# Fitting a minibinder to a Sel1 repeat protein

A tryptophan near the target's C-terminus is the most distinctive residue of this site, forming an aromatic patch with a phenylalanine one helical turn away. The target is a Sel1 repeat family protein from Zooshikella, and the binder is a 65-residue minibinder that meets it with two helices.

Target sequence: MNTTYDAVLDKAKSAYESNDIENAIALFTYLAQKGVAKACHYLGIIYSFGDGVLRDEQRAEKWQKMLIDILQRHSDDGDTDAMYELAKHYLHGDFVIRNGNKAKTLFFNAANRHHAGAQFQLAMLYKVGTNSCPADHDLYLYWLMKAAYNLQAEAMYYYGLELMRSNKKQASEWFIQEARMKGFWLADFV

Starting binder: MITLEDVAELAEDVPDFFFKMLLIISENPDYRQKEKARKEAREKEEEVKEEIKELFEEVKAAEEQ

The two are predicted to dock like this:
Amino acid sequence: MNTTYDAVLDKAKSAYESNDIENAIALFTYLAQKGVAKACHYLGIIYSFGDGVLRDEQRAEKWQKMLIDILQRHSDDGDTDAMYELAKHYLHGDFVIRNGNKAKTLFFNAANRHHAGAQFQLAMLYKVGTNSCPADHDLYLYWLMKAAYNLQAEAMYYYGLELMRSNKKQASEWFIQEARMKGFWLADFV
Amino acid sequence: MITLEDVAELAEDVPDFFFKMLLIISENPDYRQKEKARKEAREKEEEVKEEIKELFEEVKAAEEQ
């Protein structure tokens, strides 16, 4: 289902990038009132940092809360992009109290519903390890494989390396070449 | 003497290092401080990538001699 506001969002982002903050705020405010989460995000940044306006933490918090409410509603409705975005907010404590367990649950739900970014994010959590997600090489490889077959660029590169270690050179070369074509910078060194 | 393999190994550590850095930055509850630190980390990551690219091309040219 396509959003009906994509063109307006592009216009708002262009105004923001060209430092036309008055128009950017007007367009983002219109979009936020229509439930466009990304517009709430930009408004939160604008008022939190005072980008072309006087810094206003109270107004920033209003937009940040609206962002989280929108993401929560869409996540509850099964929107995997919303699950993925909300998970990142909980992982980093952005506009919510940091909660690694909730982040992991949201990433897991999105990953099981074939969200490529969530699959790779889980792989990285199991590769590196956190208090809420202890490192686990087998789970790293599992989610890495899932993300790679789902054409996530970084995962294709790393899975290609794992295939090379397993002496599967043809498959490895295909995955690394695909990662290179998608622009993942490490693939240029192989 | 530095080889292309040496440069590739150096490059492979970069994403893990910056991923861990972002998790450490997230321990700070202050959103403005976090976002500023993440922006600085991203800028540093791009600098490191460019330095590695330049080193790779230098070593590649030397090996083709």

All structures and outcomes here are computed predictions, and none has been checked by experiment. Mutations are always in the binder, and each mutant is compared with its parent, the best design up to that point.

## Helix 1 and the loop beside the target's H92

The first mutant combines P15M, L23Q, K34R and R38L. In the parent, P15 rests against the target's W185 and L186, while L23 touches target L91 and makes a backbone hydrogen bond with R98. On helix 2, K34 and R38 both form salt bridges with target D94, and K34 also hydrogen bonds to the target backbone at H92 and G93.

This variant is expected to bind far more weakly than the parent and is dropped. It has no reliable modelled pose. Losing a hydrophobic contact and a salt bridge together could be costly, but no single mutation can be blamed.

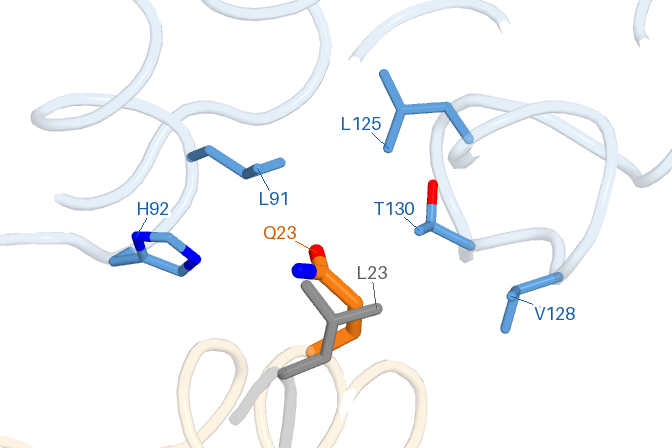
L23Q is shown near target L91, H92, L125, V128 and T130, with the old side chain gray, the new one orange and target residues blue. Here and below, any dashes link polar atoms that lie close in one sampled model; the text follows the consensus of the predictions, so the two can differ.

Next come P15G, S26G, E27Q and E45Q together. P15 again starts against target W185 and L186, S26 touches and hydrogen bonds to target H92, E27 grazes target R98, and E45 has no lasting contact.

The binder carrying these mutations is predicted to outperform the parent, and it takes over. G15 only brushes target Y158 and L186, G26 brushes H92 and R98, and Q27 still grazes R98, but Q45 now lies against target W185. The binder's E12 trades a hydrogen bond to target Y157 for a salt bridge with K127 and packing on Y158 and L161, while the binder's A11 stops packing against W185 and F189. Removing a proline may let helix 1 settle differently, though the credit belongs to the set.

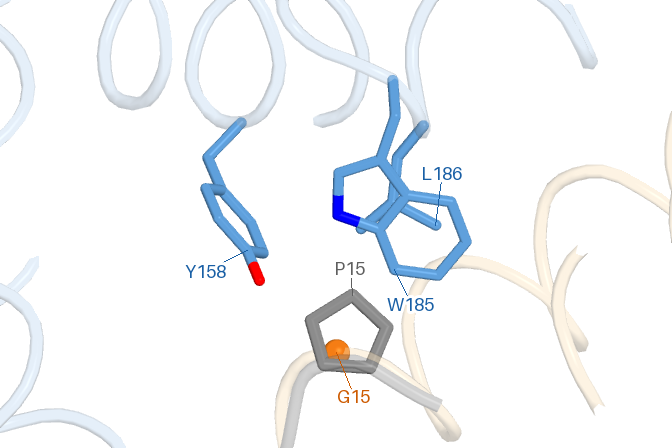
P15G is shown with target Y158, W185 and L186.

Q27E reverses one of those mutations, at a glutamine that only skims target R98. When you put it into the binder, predicted affinity holds, and the parent keeps Q27. The glutamate also skims R98, forming no salt bridge despite the opposite charge. E27Q therefore probably contributes little to the preceding gain.

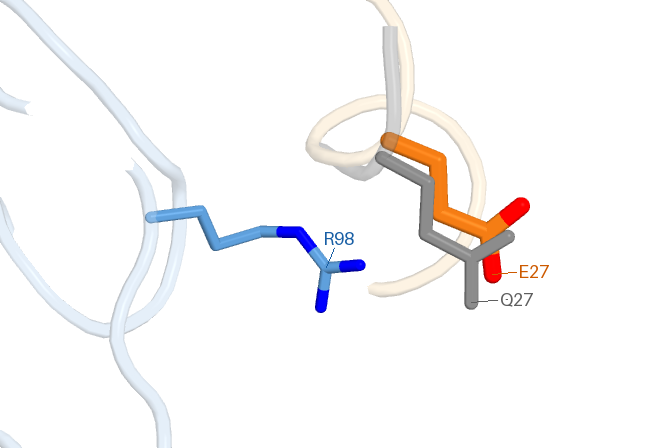
Q27E is shown with target R98.

## Helix 2, from the target's F49 to F189

R32L replaces an arginine that lies against target F49 and R55 and hydrogen bonds to the backbone of S48. Its positive charge sits close to that of R55.

With this mutation, the complex is predicted to form less readily, so R32 stays. Leucine keeps the F49 contact but loses S48 and R55, while the binder's F56 picks up target V190. Arginine's reach and hydrogen bonding seem to be worth more than relief from the charge repulsion.

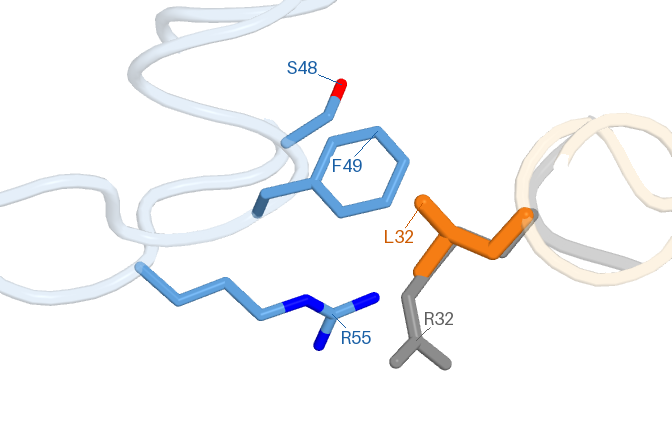
R32L is shown with target S48, F49 and R55.

I52L changes the shape of a side chain that rests on target F189. Think of it as a predicted upgrade to binding, and one that is carried forward. In this model L52 reaches both W185 and F189, and the binder's E12 gains a backbone hydrogen bond with target Y157. Leucine branches farther from the backbone than isoleucine and generally suits a helix better, and either feature could help it fit the aromatic patch.

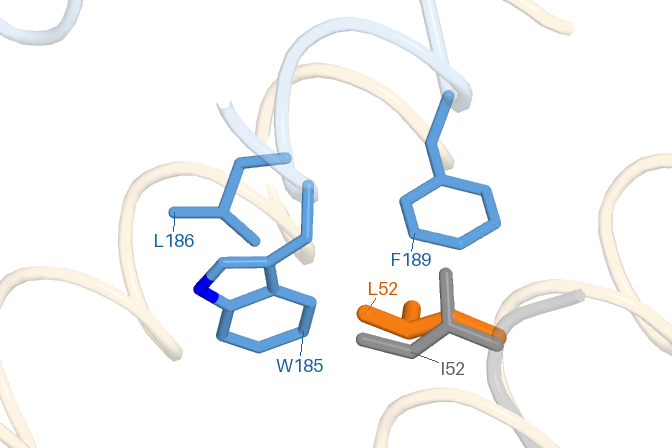
I52L is shown with target W185, L186 and F189.

## The rim and the outer face

Q27Y puts an aromatic ring where glutamine makes glancing contact with target R98. The variant will presumably bind on par with the parent, which is retained. Y27 does pack against R98, and the binder's Y31 gains contact with target F49. These additions bring no clear benefit, perhaps because packing against a flexible arginine at the rim is worth little.

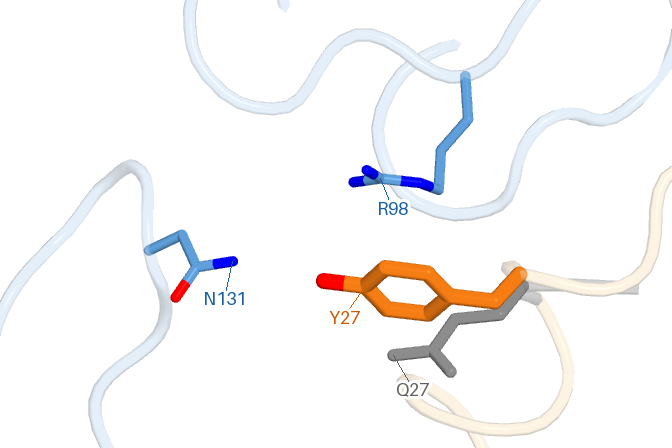
Q27Y is shown with target R98 and N131.

E54V removes a charge from a helix 2 position with no consistent target contact. The binder carrying it matches the parent in predicted binding, and E54 stays. Valine finds no partner on the target either, which likely explains the indifference.

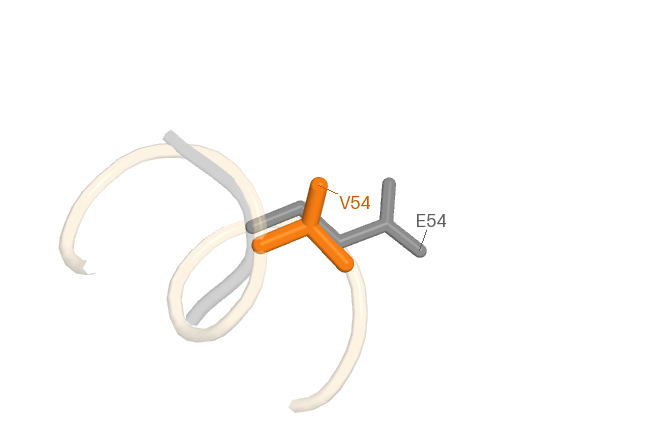
E54V is shown with no target residue close enough to draw.

## Around the target's L186 and F189

A11G removes a methyl group that lightly touches target Y157, L186 and F189. When you make this mutation, computed affinity rises, and the mutant becomes the parent.

G11 itself only grazes Y157 and L186, but its binder neighbours gain packing: A8 on target V190, E12 on K127 and V14 on L186. Glycine usually costs helix stability, so a plausible reading is that the extra room lets helix 1 sit closer and more than repays that cost.

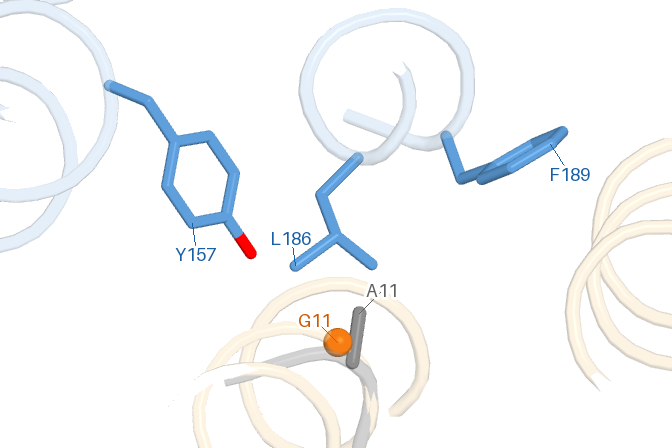
A11G is shown with target Y157, L186 and F189.

Another mutant combines G26S, E51V, F56Y and E58A. G26 sits at the edge of target H92 and R98, F56 lies against target F189 and V190, and neither glutamate has a steady partner.

The complex is predicted to form about as readily, so the parent stands. S26 regains its packing and hydrogen bond with H92 and adds a backbone hydrogen bond with R98. Y56 keeps the ring contacts and hydrogen bonds to the backbone of V190, but the binder's L22 loses its backbone hydrogen bond to H92. Gains and losses may cancel, and new hydrogen bonds often do little more than replace bonds to water.

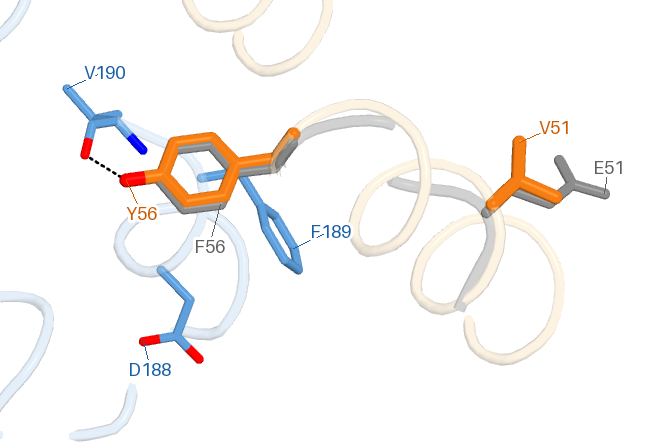
F56Y and E51V are shown with target D188, F189 and V190.

L52M lengthens the leucine, which in the current parent packs only against target F189. Consider it neutral for predicted binding; L52 is kept. Methionine touches both L186 and F189, while the binder's Y31 loses target F49. Like leucine, methionine lacks isoleucine's branch next to the backbone, which may be why the two serve equally well.

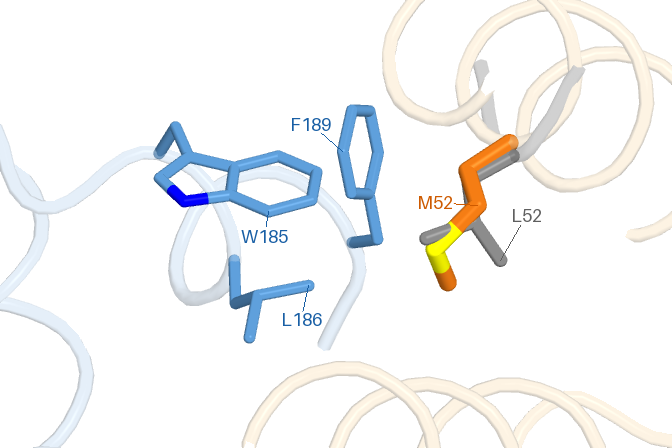
L52M is shown with target W185, L186 and F189.

## The target's M124 patch and the flanks of the site

F19K puts a charge in place of a ring that nestles against target M124, L125 and V128. This variant is expected to bind far more weakly, and F19 stays.

K19 touches target F120 and M124 and forms a salt bridge with E154, but gives up L125 and V128. The binder's V14 also loses target L186, and its D16 loses hydrogen bonding to Y158. The salt bridge apparently cannot pay for stripping water from a lysine and leaving a hydrophobic patch poorly covered.

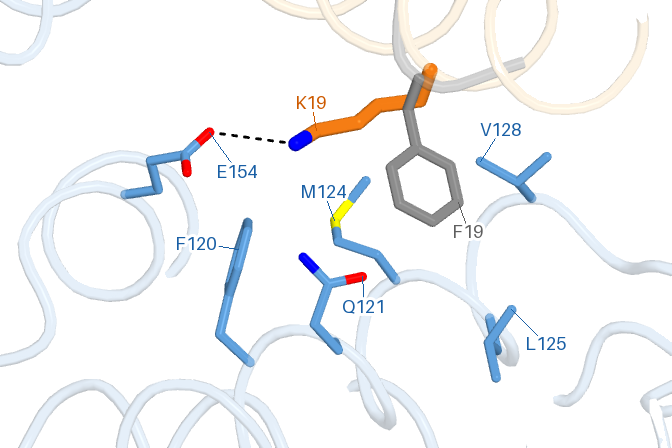
F19K is shown with target F120, Q121, M124, L125, V128 and E154.

K53R swaps one long, positive side chain for another where lysine leans on target F189. The resulting binder is predicted to match the parent and is not adopted. Arginine keeps the F189 contact, although the binder's Y31 loses target F49. Either side chain can probably lie along the ring.

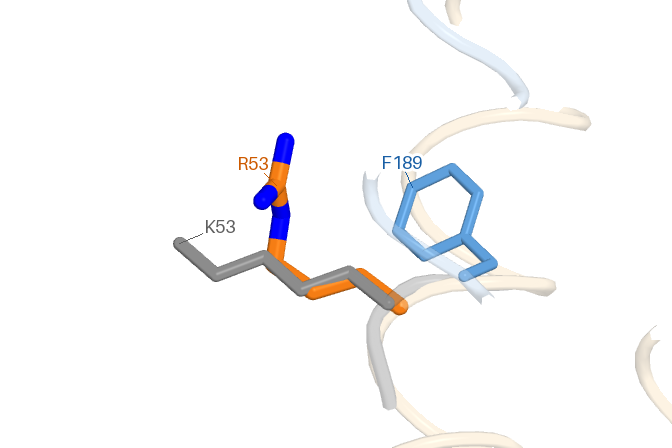
K53R is shown with target F189.

Q27R introduces a positive charge where glutamine just reaches target R98. When you put it in, modelled affinity holds, and the parent is unchanged. Arginine likewise makes only marginal contact. With glutamine, glutamate, tyrosine and arginine all faring alike, binder position 27 looks too peripheral to matter much.

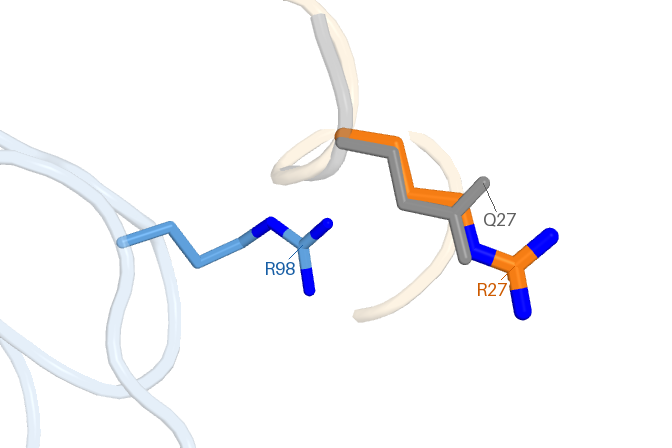
Q27R is shown with target R98.

## The target's K127 and Y158, and contacts across both helices

E12F replaces a glutamate that forms salt bridges with target K127 and R165, packs against K127, Y158 and L161, and makes a backbone hydrogen bond with Y157. It also sits near the like charge of target E162.

The complex is predicted to form less readily, so E12 stays. Phenylalanine retains the packing and backbone bond and adds contact with E162 and R165, but cannot form the salt bridges. The binder's G11 gains a backbone hydrogen bond with Y157, while its D16 loses a hydrogen bond to Y158 and its Y31 loses F49. Charge pairing appears to matter more here than broader packing.

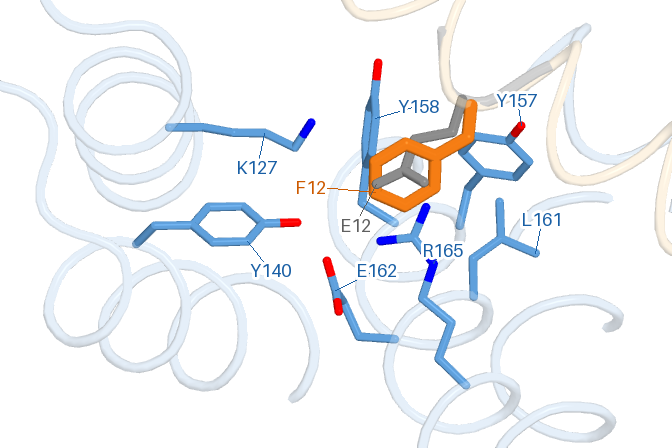
E12F is shown with target K127, Y140, Y157, Y158, L161, E162 and R165.

Now take G15S, R38M, L52M and F56L together. G15 brushes target Y158 and L186, R38 pairs with target D94, L52 rests on target F189, and F56 covers F189 and V190.

Think of this set as a large predicted downgrade, and it is discarded. No dependable pose emerges, so contacts cannot explain it. L52M is tolerated alone, which points toward crowding at position 15, the missing salt bridge, the smaller side chain at 56, or some combination.

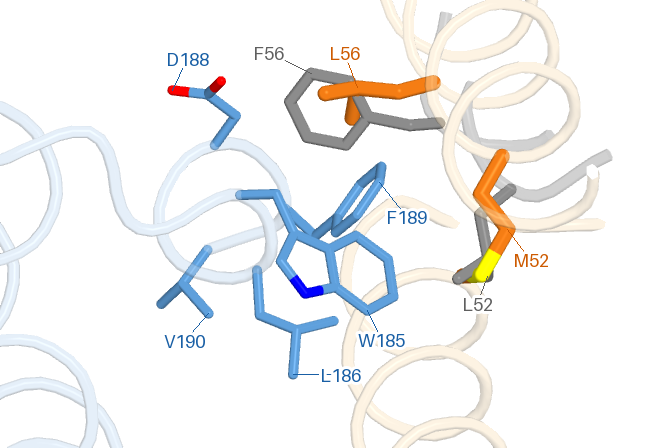
F56L and L52M are shown with target W185, L186, D188, F189 and V190.

E5M, D16P, R32E and L52F also span both helices. E5 grazes target M164, while D16 packs and forms a salt bridge with target K127 and hydrogen bonds to Y158. R32 lies against target F49 and R55, and L52 against F189.

This variant will presumably bind far more weakly, and the parent stands. Again the binder cannot be placed with confidence. D16P is a natural suspect, since it removes a well-connected carboxylate and can distort a helix, but its effect is not isolated.

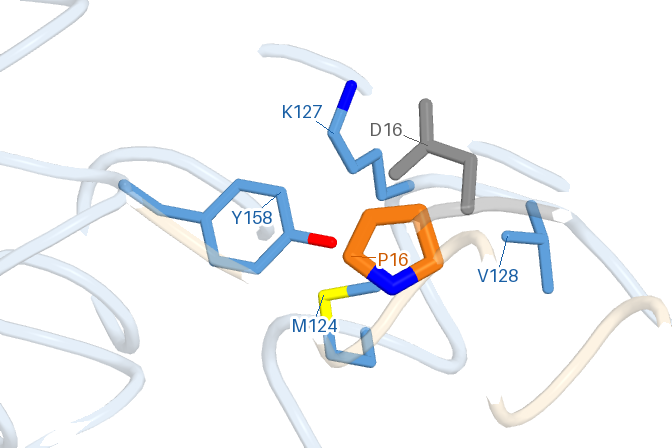
D16P, with the variant laid onto the parent's pose, is shown with target M124, K127, V128 and Y158.

## The whole interface

The best design overall is the parent established by A11G. It carries A11G, P15G, S26G, E27Q, E45Q and I52L, has a confidently modelled interface, and is predicted to bind far better than the starting binder.

Final binder: MITLEDVAELGEDVGDFFFKMLLIIGQNPDYRQKEKARKEAREKQEEVKEELKELFEEVKAAEEQ

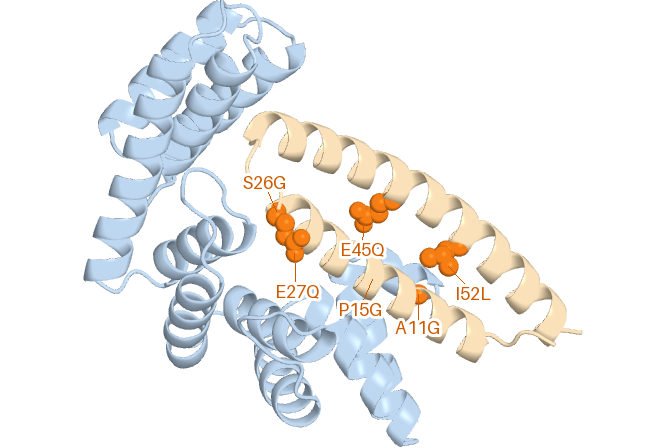
The whole final complex is shown with the target pale blue, the binder pale orange and the side chains that differ from the start as orange spheres.

On helix 1, the predictions favor a large hydrophobic side chain at 19 against target M124, L125 and V128, and an acid at 12 between target K127 and R165. The binder's D16 adds bonds to K127 and Y158, though it is never varied alone. Glycine is favored at 11 and, less certainly, at 15, apparently to let the helix sit close.

On helix 2, they favor arginine at 32 against target F49 and R55, and leucine or methionine at 52. The binder's Q45, K49, K53 and F56 complete the cover of target W185 and F189. Its K34 and R38 pair with target D94 and seem worth keeping, although they are changed only in combinations.

The predictions argue against lysine at 19 and against trading the charges at 12 or 32 for hydrophobic side chains, and they suggest caution with proline in the middle of helix 1. Positions 27 and 54 tolerate the substitutions tried, but offer no clear gain in predicted binding.